# A minibinder against a DUF3303 domain-containing protein

The starting design was an 84-residue minibinder set against a DUF3303 domain-containing protein from a Dehalococcoidia bacterium. All the complexes described here were computer models, and every binding outcome drawn from them was a prediction, not a measurement.

Target sequence: MKFVVIAVWDVGKAAEVSKLSDKVDAAPPPGYKVLARYVCLAAPFDGIPSGKGVTILNVEAESAEAIVAAVYPSMLAGVDINVVPVMEIPSGGVSEVEKKMRG

Starting design: GDEKLEKYLKKHFDEFEIFPLNKDLVLAFAYKKKTGLYKVMIFRRDKKAKEPKYSLVFTLNKEDFEKSKDDFLRTVEKLRKAEQ

Structure prediction before any mutation:
Amino acid sequence: MKFVVIAVWDVGKAAEVSKLSDKVDAAPPPGYKVLARYVCLAAPFDGIPSGKGVTILNVEAESAEAIVAAVYPSMLAGVDINVVPVMEIPSGGVSEVEKKMRG
Amino acid sequence: GDEKLEKYLKKHFDEFEIFPLNKDLVLAFAYKKKTGLYKVMIFRRDKKAKEPKYSLVFTLNKEDFEKSKDDFLRTVEKLRKAEQ
């Protein structure tokens, strides 16, 4: 199952949070895989406090436990983490997915 | 002990359950009828904060929540042991 993970971190802790992320990438929990990772170059939506950075990840995970294990060190470092399941939509397939969701 | 959190959850959700993790952290399951969605949240206790703030939230539909509920509870037990 695929998820989007949105991580909001303190710019003053960027180095610490980056090292934590590298440590997880070097030894990921079983059943956890990062498919893509993006640092936002601007706040992606309203309500992001000043002095915060935002990272968006697309991950594949076999369990909720795997995601928690991957993000827990960052959570303890003060990163605010939001996780939502997502469905990948192929290029050119958007209308077909919309029709199926409509029923 | 977690009266502020209970008050917050009653205000924002229709149903909830609370699972203390340790002195600093609390897990909550919450459901909102209007959206039909479950939230699985880990809150950090902060006596100075006006409102509870979560450090981790999953937003799940009913099917995904039911499949994952036991995984979250097992994770809670592992995290509690690691804090000792």

The binder's fourth strand lay along a target strand, with binder Ser55, Val57 and Thr59 making backbone hydrogen bonds to target Ile81 and Val83. Between them, binder Leu56 and Phe58 reached toward a target helix, Leu56 meeting Val71 and Met75, and Phe58 meeting Ile67 and Val68.

The binder's second helix ran beside that same target helix. Binder Asp71 and Phe72 rested on target Ala64, binder Thr75 on target Val68, and binder Lys78 formed a salt bridge with target Glu65. Farther along, binder Leu25 and Leu79 touched target Tyr72, while binder Ile42 and Arg44 met target Met75.

Changes below are named by binder position. Each mutant was built on, and compared with, the best design up to that point, called the template.

## Thr75Val

Thr75Val, in the binder's second helix, was predicted to boost binding greatly. The threonine had packed against target Val68, and the valine kept that contact while also touching target Glu65. Elsewhere, binder Leu25 reached target Met75, and binder Arg74 formed a salt bridge with target Glu65.

Valine has nearly the shape of threonine, with a methyl group in place of the hydroxyl. Burying a hydroxyl without a partner is costly, so a fully nonpolar side chain probably suited the surface of target Val68 better. This mutant became the template.

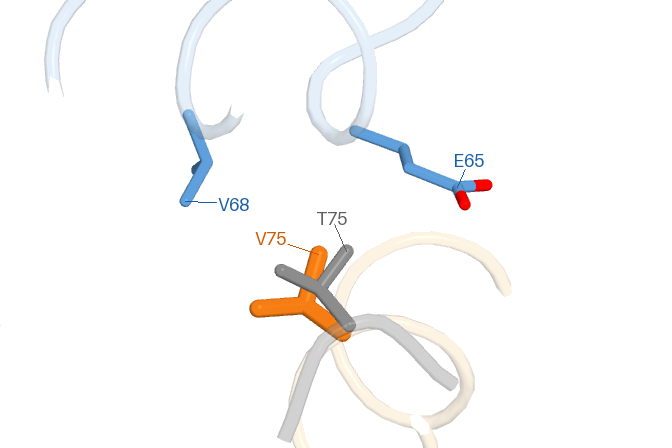
Thr75Val beside target Glu65 and Val68, with the old side chain in gray, the new one in orange and the target's residues in blue. Only one of the repeated predictions is pictured each time, with dashes for its possible hydrogen bonds; the text goes by what most predictions agree on, which may be fewer bonds.

## Val57Lys

With Val57Lys, in the fourth strand, the modelled interaction was essentially unchanged. The lysine kept the backbone hydrogen bonds to target Ile81 and Val83 but gave up the valine's packing on target Asn82, which instead gained a hydrogen bond from binder Tyr54. The position seemed to contribute mainly through its backbone, which either residue could supply. The template kept its valine.

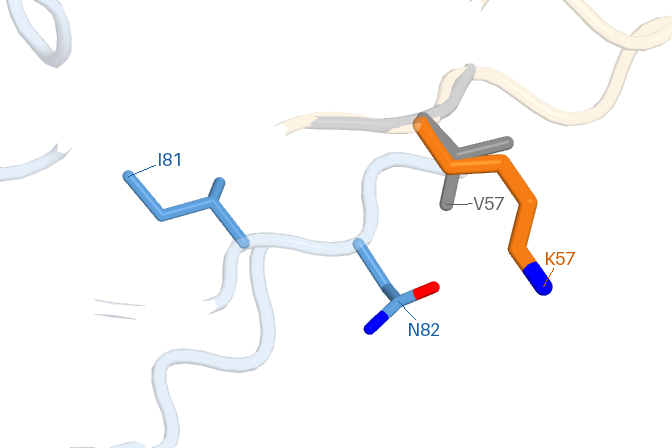
Val57Lys with target Ile81 and Asn82.

## Leu79Trp

The Leu79Trp mutant underperformed in silico. The leucine, in the second helix, had packed on target Tyr72, and the tryptophan spread across target Val68, Tyr72 and Met75. At the same time, binder Leu25 lost its contact with target Tyr72, and binder Phe58 lost target Ala64. The large indole may have won its extra surface by crowding neighbors that already fitted well. Leu79 stayed.

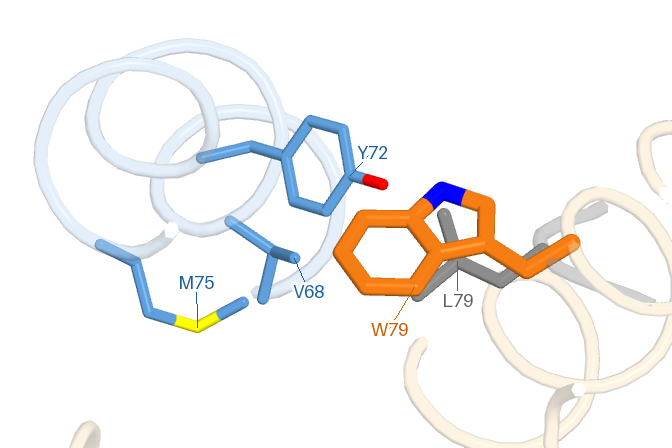
Leu79Trp with target Val68, Tyr72 and Met75.

## Lys78Pro

Lys78Pro was predicted to impair binding severely. The lysine had lain against target Glu65 and formed a salt bridge with it, whereas the mutant could not be placed reliably on the target. Proline carries no charge and lacks the amide hydrogen needed within a helix, so it probably both removed the ion pair and distorted the second helix. The change was discarded.

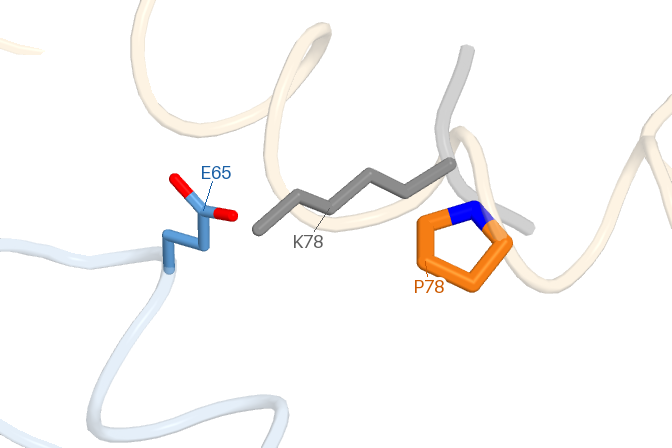
Lys78Pro near target Glu65, with the mutant superimposed on the template's pose.

## Arg44Gln

Arg44Gln, in the third strand, made no appreciable difference to predicted binding. The arginine had hydrogen-bonded to the backbone of target Met75 and Leu76 and packed against Leu76. Glutamine kept only the bond to Met75, and binder Val57 slipped off target Asn82. A neutral hydrogen-bond donor was apparently enough at this end of the target helix, but it offered no advantage, and Arg44 remained.

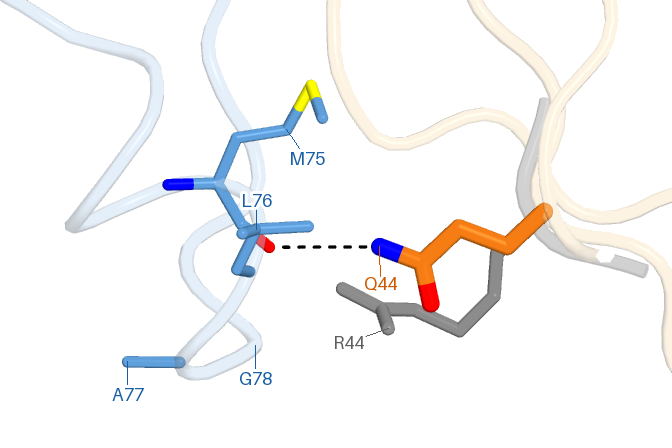
Arg44Gln with target Met75, Leu76, Ala77 and Gly78.

## Asp71Tyr

The modelled interaction became much weaker with Asp71Tyr. In the template, this second-helix aspartate packed on target Ser63 and hydrogen-bonded to the backbone of target Ala64. The mutant had no dependable binding position.

The first turn of a helix exposes backbone amides that a small carboxylate can accept hydrogen bonds from. Tyrosine probably could not reproduce that geometry, and may also have been too bulky. The aspartate was retained.

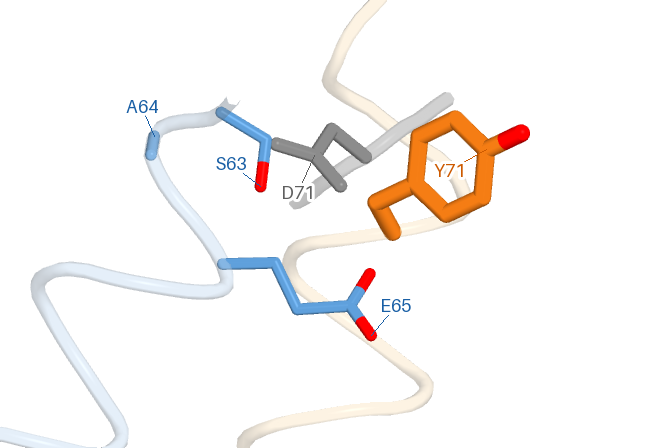
Asp71Tyr with target Ser63, Ala64 and Glu65.

## Asn22Phe, Ile42Val and Phe72Ile

Together, Asn22Phe, Ile42Val and Phe72Ile were predicted to diminish binding sharply. Binder Asn22, in the first strand, had only grazed target Tyr72, while binder Ile42 had packed on target Met75 and binder Phe72 on target Ala64. No trustworthy complex emerged for the mutant. Shrinking two packing residues while enlarging a peripheral one could have upset the fit in several ways, and this mutant could not separate them. None of the changes was kept.

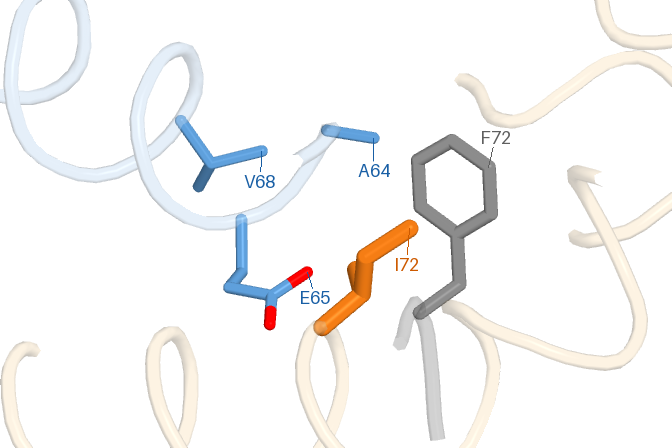
Phe72Ile with target Ala64, Glu65 and Val68.

## Asp64Asn

Asp64Asn performed about as well as the template in silico. The aspartate, in the second helix, sat at the rim of the interface and scarcely reached target Met1 and Pro85. The asparagine packed on target Pro85. Neither that contact nor the loss of the negative charge seemed to matter much, and the template was left as it was.

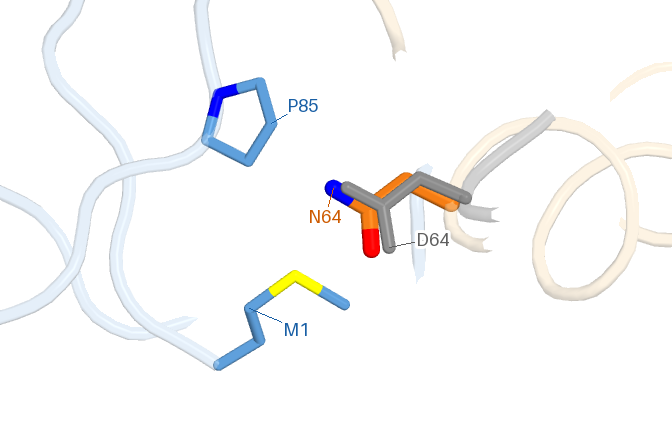
Asp64Asn with target Met1 and Pro85.

## Ser55Leu, Thr59Ala and Lys78Arg

Predicted binding fell steeply when Ser55Leu, Thr59Ala and Lys78Arg were combined. Binder Ser55 and Thr59 had paired with the backbone of target Ile81 and Val83, and binder Lys78 with the charge of target Glu65. The mutant's placement was too uncertain to read contacts from.

In principle, the new residues could have preserved all of these interactions. Alanine favors strands less than threonine does, which might have loosened the pairing, but no single change could be blamed. The set was dropped.

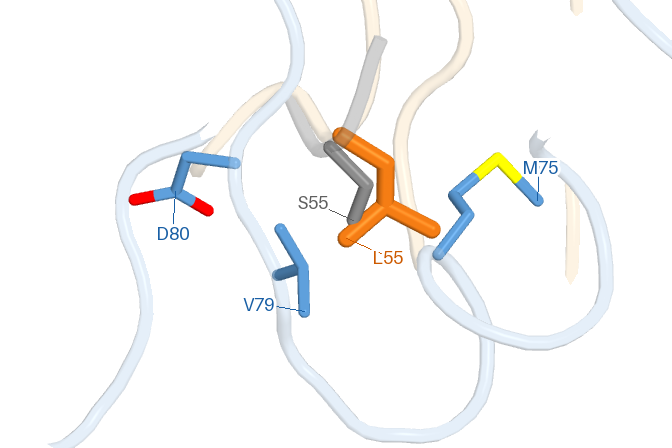
Ser55Leu near target Met75, Val79 and Asp80, with the mutant overlaid on the template's pose.

## Phe58Tyr, Phe72His and Arg74Gln

The mutant carrying Phe58Tyr, Phe72His and Arg74Gln underperformed by a wide margin in silico. Binder Phe58 had nestled among target Ala64, Ile67, Val68 and Val83, binder Phe72 had covered target Ala64, and binder Arg74 had formed a salt bridge with target Glu65. The mutant found no convincing pose. Adding polar groups to a nonpolar patch and removing an ion pair were both plausible causes, though their shares were unknown. The template stood.

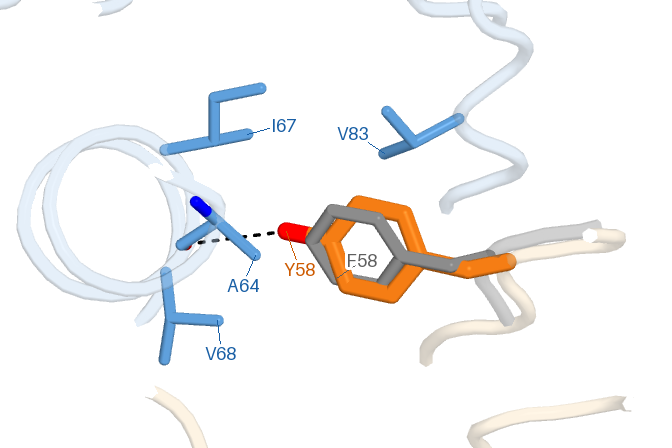
Phe58Tyr with target Ala64, Ile67, Val68 and Val83.

## Asp64Lys

Asp64Lys was predicted to impair binding. The lysine packed on target Met1, which the aspartate had only brushed, and the contacts gave no clear reason for the decline. Since neutral asparagine had been tolerated, the trouble more likely lay in the added positive charge or length than in losing the carboxylate. Asp64 was kept.

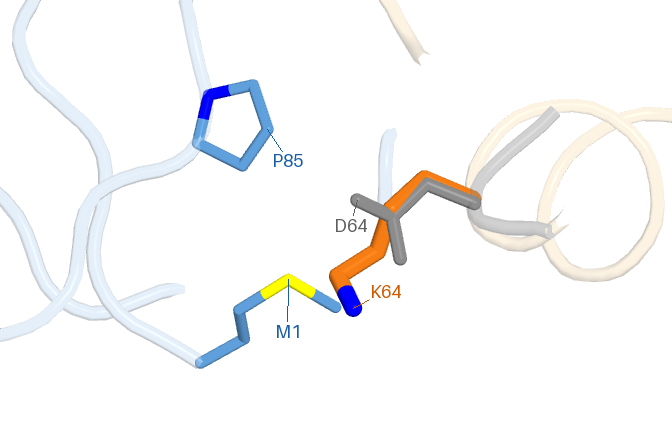
Asp64Lys with target Met1 and Pro85.

## Leu25Phe

Leu25Phe, in the second strand, made the modelled interaction stronger. The leucine had packed on target Tyr72 and Met75, and the phenylalanine held both while extending to target Leu76. Binder Asn22 gained a hydrogen bond to target Tyr72, and binder Arg44 packed on target Gly78 and bonded to its backbone, although binder Val57 lost target Asn82.

The flat ring probably covered this hydrophobic stretch of helix more fully. Unlike the tryptophan at binder position 79, it did so without costing the adjacent residues their contacts. This mutant became the template.

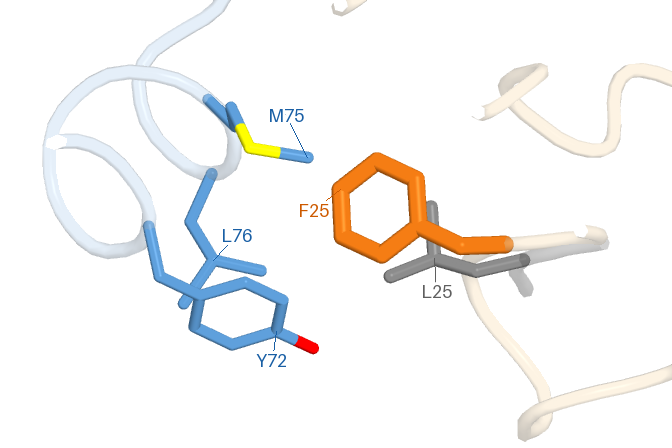
Leu25Phe with target Tyr72, Met75 and Leu76.

## Ser55Lys

Ser55Lys, in the fourth strand, was predicted to diminish binding. Like the serine, the lysine packed on target Met75 and paired with the backbone of target Ile81. It traded a hydrogen bond to the backbone of target Val79 for one to Gly78, packed on Gly78, and added a salt bridge with target Asp80.

Around it, binder Asn22 and Phe25 both lost target Tyr72, and binder Arg44 lost its bond to the backbone of target Met75 while gaining one to Leu76. An exposed salt bridge may have been too little to repay the loosened hold on Tyr72. The template kept Ser55.

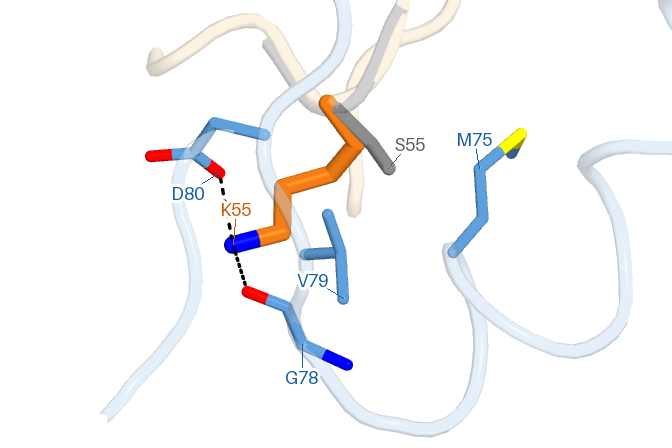
Ser55Lys with target Met75, Gly78, Val79 and Asp80.

## Phe72Ile

On its own, Phe72Ile made the modelled interaction far weaker. The phenylalanine had packed on target Ala64, whereas the isoleucine touched target Glu65. Binder Asp71 left target Ser63 and came close to the like charge of Glu65, binder Leu56 lost target Val71, and binder Arg44 lost its bond to target Gly78.

The ring apparently helped seat the second helix in a way that the shorter, branched side chain could not. This change might also have sufficed to undo the earlier triple mutant containing it, though that had a different template. Phe72 stayed.

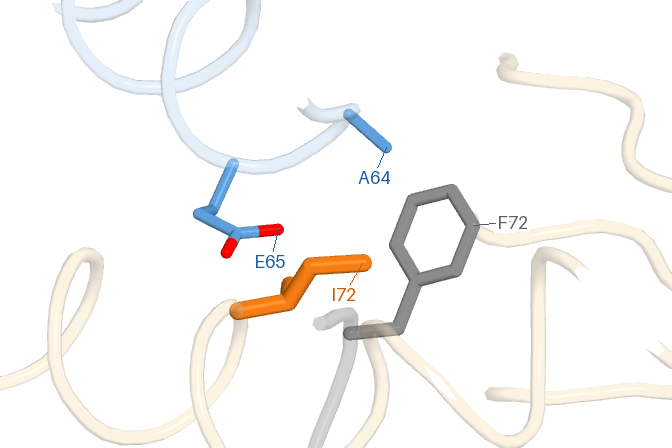
Phe72Ile with target Ala64 and Glu65.

## Asp70Gly

Predicted binding held about level with Asp70Gly. Neither residue made steady contact with the target from this spot in the second helix. Binder Lys78 stopped packing on target Glu65, at no evident cost. Glycine tends to destabilize helices, but no such penalty showed in the outcome, and with nothing gained the change was not adopted.

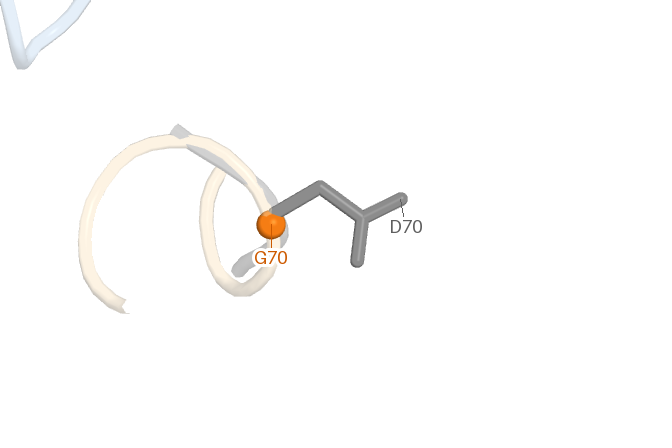
Asp70Gly, with no target residue near enough to be drawn.

## Tyr8Leu, Ser55Lys and Val57Lys

The combination of Tyr8Leu, Ser55Lys and Val57Lys was predicted to impair binding markedly. Position 8, in the binder's first helix, had no steady target contact before or after. Binder Lys55 again reached target Gly78 and Asp80, and binder Lys57 preserved the strand pairing. Binder Lys53 gained a salt bridge with target Asp80, binder Tyr54 packed on target Asn82, and binder Asp64 on target Met1.

As with Ser55Lys alone, binder Asn22 and Phe25 lost target Tyr72, and binder Arg44 lost its bond to target Met75. Replacing Tyr8 might also have disturbed the binder's own packing, but that change was never isolated. The mutant was set aside.

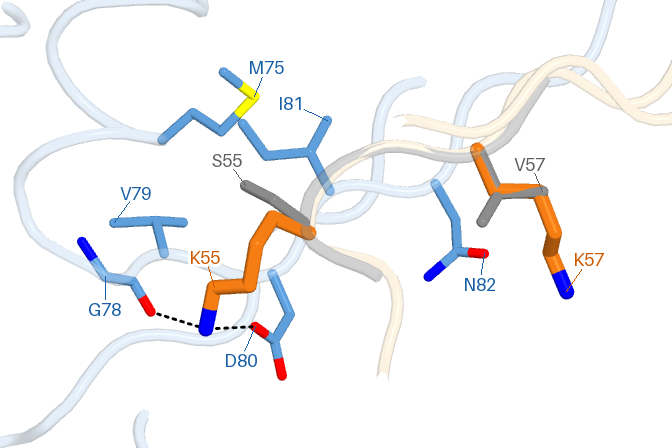
Ser55Lys and Val57Lys in the mutant with Tyr8Leu, shown with target Met75, Gly78, Val79, Asp80, Ile81 and Asn82.

## Ser55Lys, Val57Lys and Ser68Thr

With Ser55Lys, Val57Lys and Ser68Thr, the mutant outperformed the template in silico. Binder Lys55 once more reached target Gly78 and Asp80, and both lysines maintained the strand pairing. In the second helix, Ser68 had made no steady contact, but the threonine packed on target Ala64. Binder Leu56 gained target Val68, and binder Arg44 moved from target Met75 and Gly78 to Leu76.

This time, binder Asn22 and Phe25 stayed on target Tyr72. The threonine's extra methyl group may have steadied the binder so that Lys55 could engage Asp80 without that sacrifice. However, Ser68Thr was never tried alone, and this mutant also differed from the preceding one by keeping Tyr8, so the credit belonged to the combination. All three changes were carried forward.

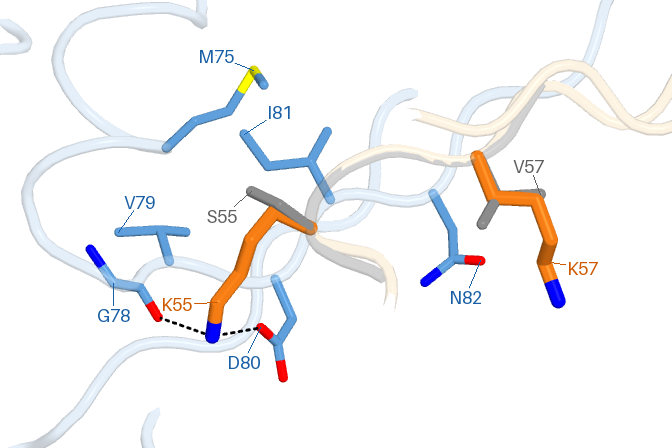
Ser55Lys and Val57Lys in the mutant with Ser68Thr, shown with target Met75, Gly78, Val79, Asp80, Ile81 and Asn82.

## The resulting design and the target's preferences

The best design overall carried Leu25Phe, Ser55Lys, Val57Lys, Ser68Thr and Thr75Val. It was predicted to bind far better than the starting design, and its interface was modelled with confidence.

Final design: GDEKLEKYLKKHFDEFEIFPLNKDFVLAFAYKKKTGLYKVMIFRRDKKAKEPKYKLKFTLNKEDFEKTKDDFLRVVEKLRKAEQ

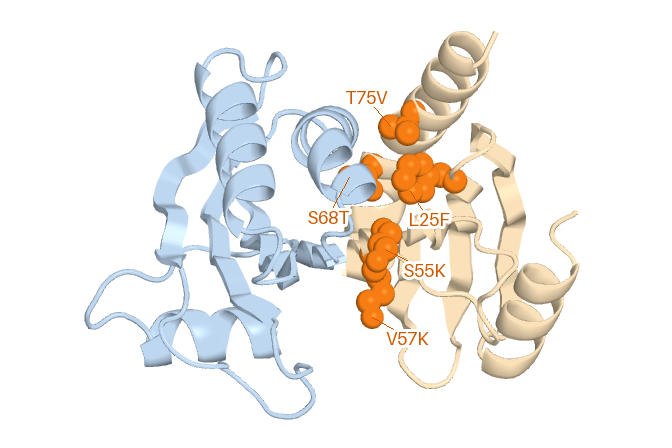
The whole final complex, with the target in pale blue, the binder in pale orange and the side chains that differ from the start as orange spheres.

The predictions favored a binder that paired a strand with target Ile81 and Val83, through binder positions 55, 57 and 59, and covered the neighboring target helix with well-fitted nonpolar side chains. Binder Leu56 and Phe58 filled the space between that strand and helix. The clearest single gains came from valine at binder position 75, against target Val68, and phenylalanine at 25, across target Tyr72, Met75 and Leu76. Target Ala64 was best served by phenylalanine at binder position 72, with threonine at 68 as a possible aid.

Around this core, the favored designs kept binder Asp71 at the start of the target helix and binder Arg74 and Lys78 beside target Glu65. Lysine at binder position 55, facing target Asp80, was part of a gain only alongside Lys57 and Thr68. Binder positions 44, 57 and 70 each tolerated the substitution tried, and position 64 accepted asparagine but not lysine.

The predictions argued against proline within the contacting helix, bulky aromatics at binder positions 71 and 79, and isoleucine in place of binder Phe72. They also disfavored new contacts that came at the expense of the existing packing on target Tyr72.